Antibody replacements against a Gemmiger 4Fe-4S dicluster domain-containing protein

The target is the 4Fe-4S dicluster domain-containing protein from Gemmiger, possibly one domain of it: MLANAPAHAYRGQCTYCGHCKPCVANLDISMINKFYDLATMQPEVPATVQSHYELLEKTASACIDCHACESRCPFGVKIAERMKKTAELFGC

The starting antibody Fv, with heavy (H:) and light (L:) chains each numbered sequentially, is: VH: QITLKESGPTLVKPTQTLTLTCTFSGFSLSPSSMGLSWIRQPPGKALEWLASIHRRDNKFYNPSLKSRLTVTKDTSKNQVVLTMTNMDPVDTATYYCARTEKVRLDYWGQGTLVTVSS VL: DIQMTQSPSSLSTSVGDRVTITCRASQDINNKLAWYQQKPGKAPKLLIYDATKLESGVASRFSGSGSGTDFTFTISSLQPEDVATYFCQQHVILPYTFGQGTKLEIK

All structures and binding outcomes here are computed predictions, and none has been measured.

What happens when H:S33N in CDR-H1 is paired with H:V103M in CDR-H3? Predicted binding is weaker, so the starting design stays. H:Ser33 grazes target Ile64 and Asp65, while H:Val103 rests against target Val24 and Cys66. The mutant cannot be placed reliably. A long, flexible methionine may fit poorly there, but either replacement could be responsible.

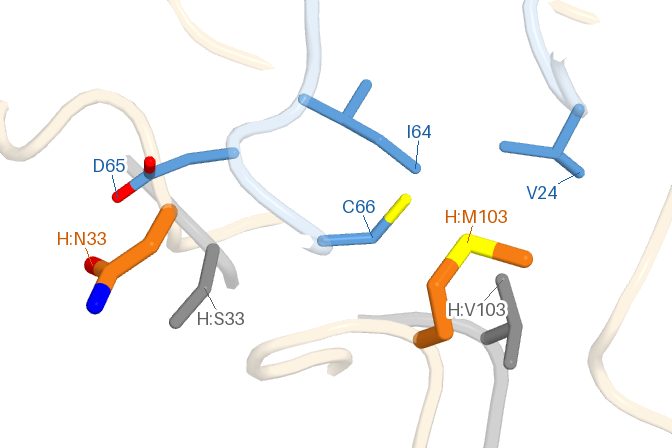
H:V103M and H:S33N near target Val24, Ile64, Asp65 and Cys66, with old side chains gray, new ones orange and target residues blue. Dashes in these pictures mark polar contacts in a single prediction; the text follows the consensus of the predictions, so the two can differ.

How does H:S33D fare alone? Predicted binding is about the same, and the serine stays. Aspartate makes fuller contact with target Asp65 than serine does, but bringing negative charges together may cancel any benefit.

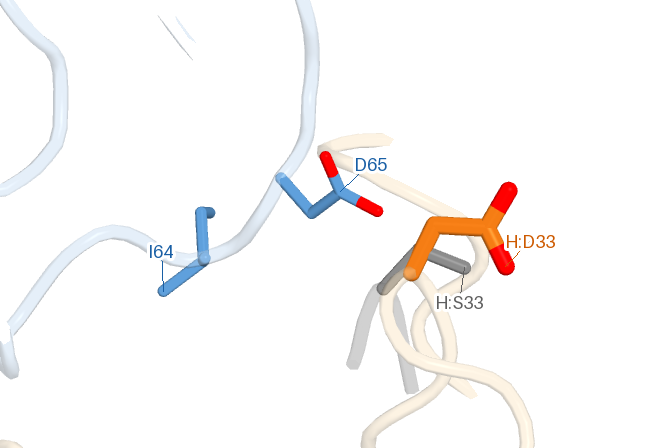
H:S33D beside target Ile64 and Asp65.

What does L:N30Q in CDR-L1 do? It leaves predicted binding essentially unchanged and is set aside. The asparagine has no consistent partner, whereas the longer glutamine lies against Arg72 in a target helix and hydrogen-bonds to it. A new hydrogen bond need not bring a net gain.

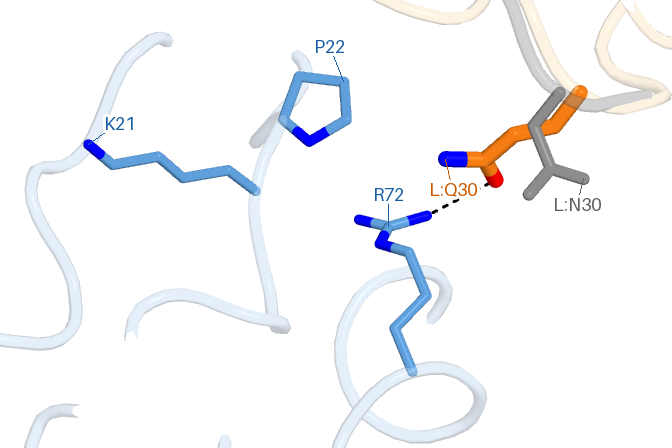
L:N30Q with target Lys21, Pro22 and Arg72.

What follows from combining H:S33R with H:K102R and H:R104Y in CDR-H3? Predicted binding weakens, and the mutant is dropped. Beforehand, H:Ser33 brushes target Ile64 and Asp65, H:Lys102 lies against target Cys66, and H:Arg104 has no lasting contact. The mutant's placement is uncertain, so crowding by arginine at H:33 is only one possible cause.

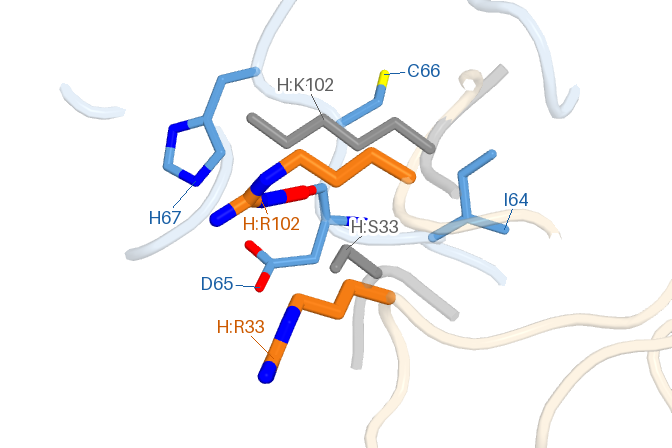
H:K102R and H:S33R near target Ile64, Asp65, Cys66 and His67.

How does the design respond to L:L94F in CDR-L3? Predicted binding is stronger, making this the best design so far. Like leucine, phenylalanine presses against target Val24 and shares a backbone-to-backbone hydrogen bond with it. Elsewhere, H:Asn58 gains hydrogen bonds to the backbone of target Ala62 and Cys63, suggesting that the larger ring subtly reseats the antibody.

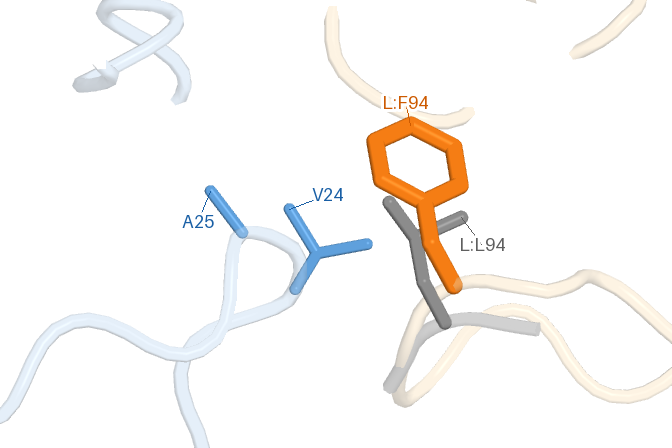
L:L94F beside target Val24 and Ala25.

What is the effect of H:N58R in CDR-H2? Predicted binding is much weaker, so asparagine remains. It nestles against target Ala62 and hydrogen-bonds to the backbone there and at Cys63, whereas the mutant finds no dependable binding position. Arginine is probably too long to replace a compact amide so near the target's main chain.

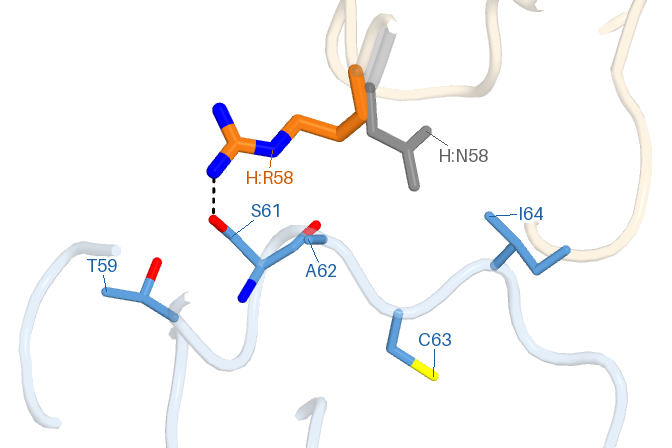
H:N58R with target Ser61, Ala62, Cys63 and Ile64.

What comes of H:S32Y in CDR-H1? Predicted binding hardly moves, and the replacement is not kept. Tyrosine loses serine's hydrogen bond to target Asp65 but still touches that residue and reaches Lys84. H:Asn58 trades its bonds to target Ala62 and Cys63 for bonding to Ser61. H:Phe60 shifts from target Ala62 to Lys58, which also bonds to the backbone of H:Lys59. These gains and losses appear to balance.

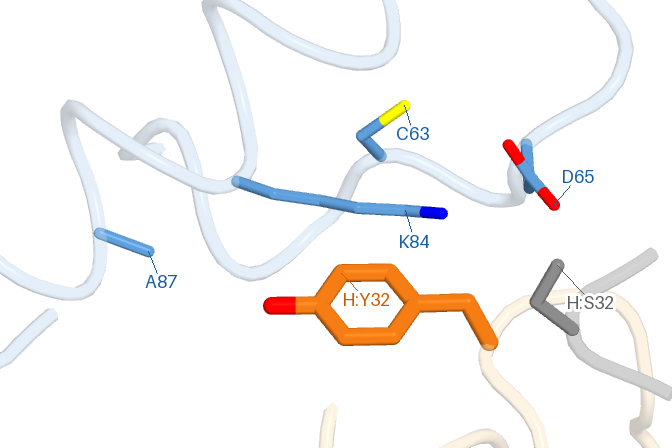
H:S32Y near target Cys63, Asp65 and Lys84.

How does L:I93Q in CDR-L3 turn out? The mutant has far weaker predicted binding and is discarded. Isoleucine leans on Asn26 in a target loop, and with glutamine the complex cannot be modelled with confidence. A branched, nonpolar side chain may suit this spot or help shape the antibody loop.

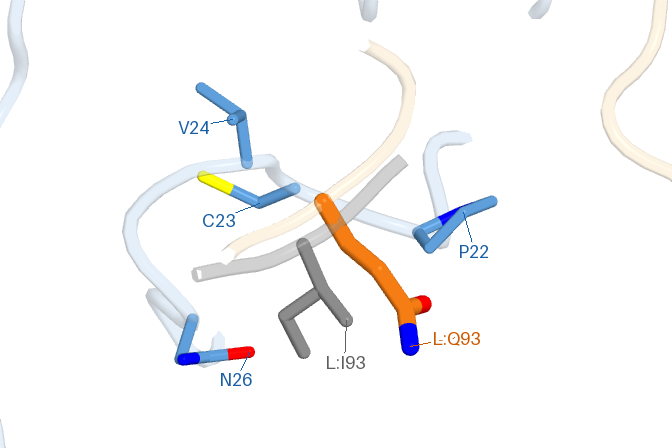
L:I93Q with target Pro22, Cys23, Val24 and Asn26.

What do H:R104Y in CDR-H3 and L:V92I in CDR-L3 do together? They strengthen predicted binding, and both carry forward. Neither residue at H:104 steadily touches the target, and L:Ile92 meets target Pro22 as valine does. Nearby, L:Ile93 gains contact with target Val24, and L:Phe94 with Ala25. A snugger CDR-L3 is plausible, though neither replacement can be credited alone.

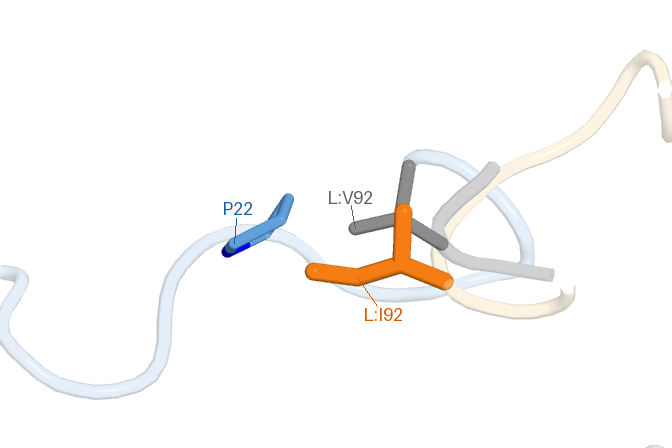
L:V92I beside target Pro22.

What happens with H:R55S in CDR-H2? Predicted binding is stronger, and this mutant becomes the best design so far. Neither arginine nor serine has a consistent target partner here, so the contacts do not explain the gain.

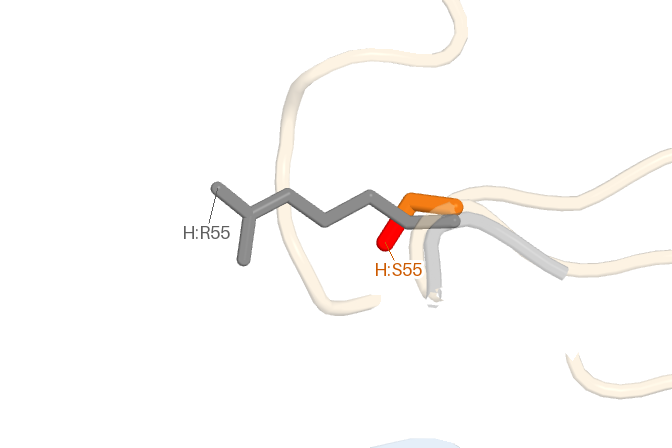
H:R55S, with no target residue close enough to be drawn.

How does the pairing of H:F60Y in CDR-H2 with H:K102V fare? Predicted binding is much weaker, and neither is kept. Tyrosine retains phenylalanine's contact with target Ala25 and Ile64, but hydrogen-bonds to the Ala62 backbone instead of resting against that residue. H:Asn58 loses its hold on target Ala62 and its bond to the Ser61 backbone, while H:Val102 still touches Cys66. The added hydroxyl may displace H:Asn58, although losing the lysine could also matter.

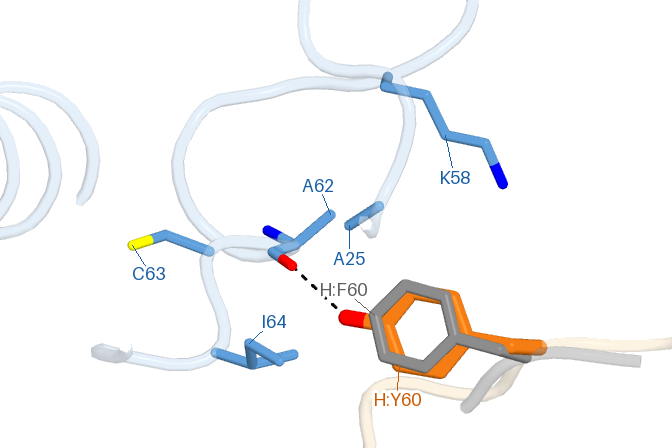
H:F60Y among target Ala25, Lys58, Ala62 and Ile64.

What does the charge reversal H:R56E in CDR-H2 bring? It brings weaker predicted binding, so arginine stays. That arginine sits near the similarly positive target Lys84, yet glutamate forms no steady contact, and H:Asn58 loses its bond to the target's Ala62 backbone. Removing an apparent repulsion may unsettle the loop.

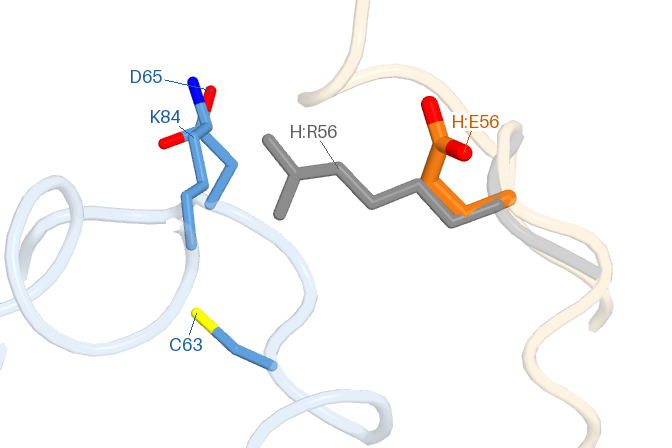
H:R56E near target Cys63, Asp65 and Lys84.

What results when H:T100I and H:V103I in CDR-H3 join L:N30Q? Predicted binding grows stronger, and all three are kept. H:Ile103 covers target Val24 and Cys66 as valine does, H:100 remains without steady contact, and L:Gln30 only skims target Lys21, Pro22 and Arg72. The gain comes despite H:Asn58 losing its bond to the target's Ser61 backbone and L:Phe94 leaving Ala25. Since L:N30Q alone makes little difference in an earlier design, the isoleucines may contribute through fuller packing or loop support.

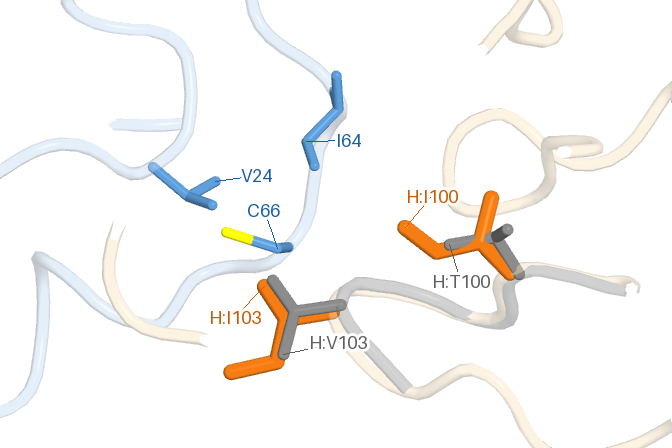
H:V103I and H:T100I with target Val24, Ile64 and Cys66.

How do H:I103H, L:I93T and L:Y96F, all in the CDR3 loops, affect the design? Predicted binding becomes far weaker, and the mutant is dropped. H:His103 still meets target Val24 and Cys66, and L:Phe96 still meets Val24, but L:Thr93 touches Pro22 in place of Val24 and Asn26. More polar residues around the nonpolar target Val24 may be the cost, though the individual effects cannot be separated.

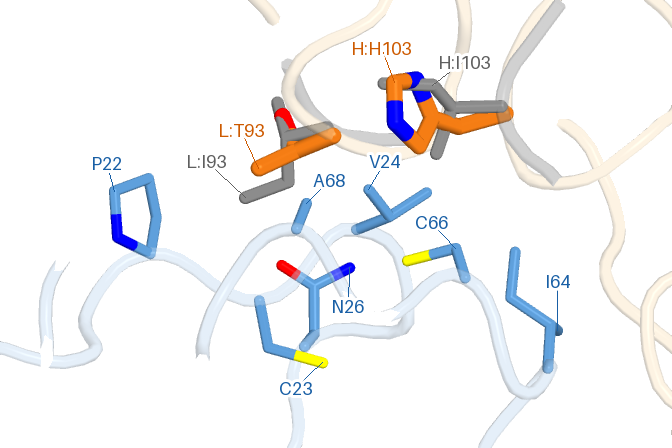
L:I93T and H:I103H near target Pro22, Val24, Asn26 and Cys66.

What happens when H:H54Y in CDR-H2 accompanies H:K102D and L:F94L? Predicted binding is much weaker, and none is adopted. In the best design so far, these positions touch target Ile64, Cys66 and Val24 respectively, but the mutant has no trustworthy placement. It undoes the favorable phenylalanine, may crowd Ile64, and may bring a negative charge near target Asp65. Any of these could contribute.

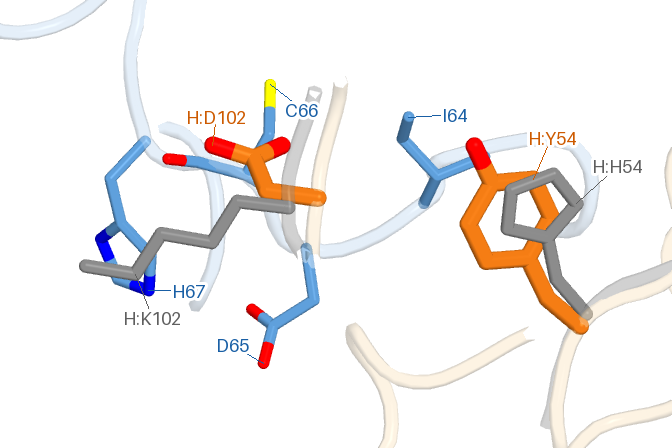
H:K102D and H:H54Y, laid onto the earlier design's pose, with target Ile64, Asp65, Cys66 and His67.

What comes of H:S32N and H:R56H together with L:H91Y in CDR-L3? Far weaker predicted binding results, and all three are discarded. H:Asn32 touches target Asp65 without serine's hydrogen bond, and H:His56 loses arginine's glancing contact with target Cys63, Asp65 and Lys84. Either residue at L:91 merely brushes target Val24. Because H:S32Y loses the same bond without a net penalty, the contacts leave so large a drop unexplained.

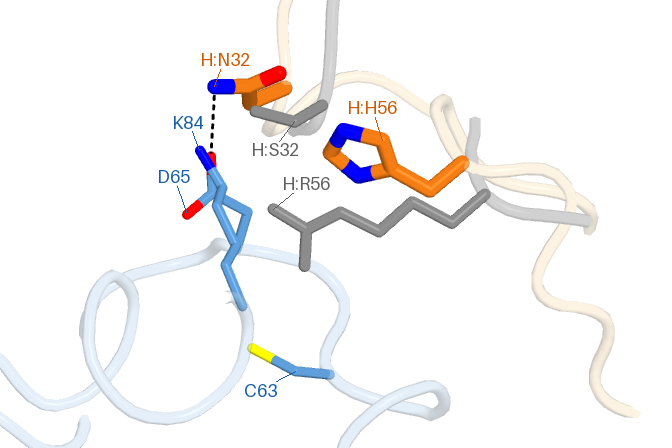
H:S32N and H:R56H near target Cys63, Asp65 and Lys84.

How does H:K102R fare by itself? Predicted binding stays about level, and lysine is retained. Both side chains lie against target Cys66, suggesting that either long, positively charged residue serves here.

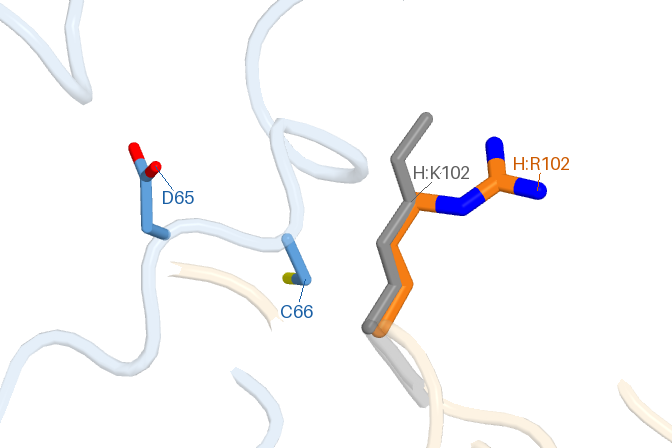
H:K102R beside target Asp65 and Cys66.

What does L:Y96W in CDR-L3 do? Predicted binding is much the same, so tyrosine stays. Either ring rests on target Val24. L:Phe94 regains contact with target Ala25, while H:Arg56 approaches the like charge of target Lys84, perhaps offsetting that gain.

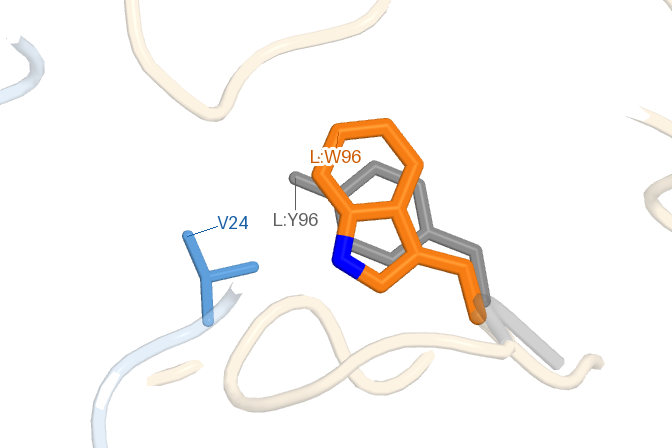
L:Y96W beside target Val24.

The best design overall carries H:R55S, H:T100I, H:V103I, H:R104Y, L:N30Q, L:V92I and L:L94F. Its predicted binding is much stronger than the starting design's, with moderate confidence in the modelled interface.

Its sequence is: VH: QITLKESGPTLVKPTQTLTLTCTFSGFSLSPSSMGLSWIRQPPGKALEWLASIHSRDNKFYNPSLKSRLTVTKDTSKNQVVLTMTNMDPVDTATYYCARIEKIYLDYWGQGTLVTVSS VL: DIQMTQSPSSLSTSVGDRVTITCRASQDIQNKLAWYQQKPGKAPKLLIYDATKLESGVASRFSGSGSGTDFTFTISSLQPEDVATYFCQQHIIFPYTFGQGTKLEIK

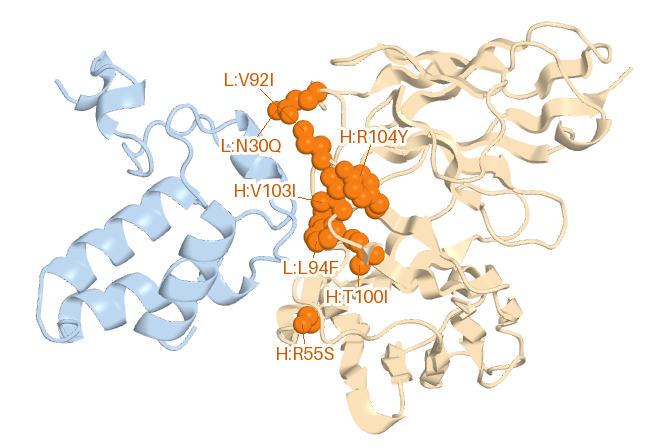
The whole final complex, with the target pale blue, the binder pale orange and side chains that differ from the start as orange spheres.

The predictions favor a largely nonpolar surface around target Pro22, Val24 and Cys66. That means branched aliphatic residues at L:92, L:93 and H:103, phenylalanine at L:94 with its backbone bond to Val24, tyrosine or tryptophan at L:96, and lysine or arginine at H:102. Along target Ala62 to Asp65, they favor a compact asparagine at H:58 bonding to the backbone, with the rings of H:Phe60 and H:His54 against Ile64. Serine at H:32 bonds to target Asp65, though tyrosine is tolerated. Positions without steady contact count too, with serine preferred to arginine at H:55.

The clearest things to avoid, by these predictions, are arginine at H:58, glutamine at L:93 and glutamate at H:56. Methionine or histidine at H:103, valine or aspartate at H:102, threonine at L:93 and tyrosine at H:54 or H:60 are also suspect, but appear only alongside other replacements.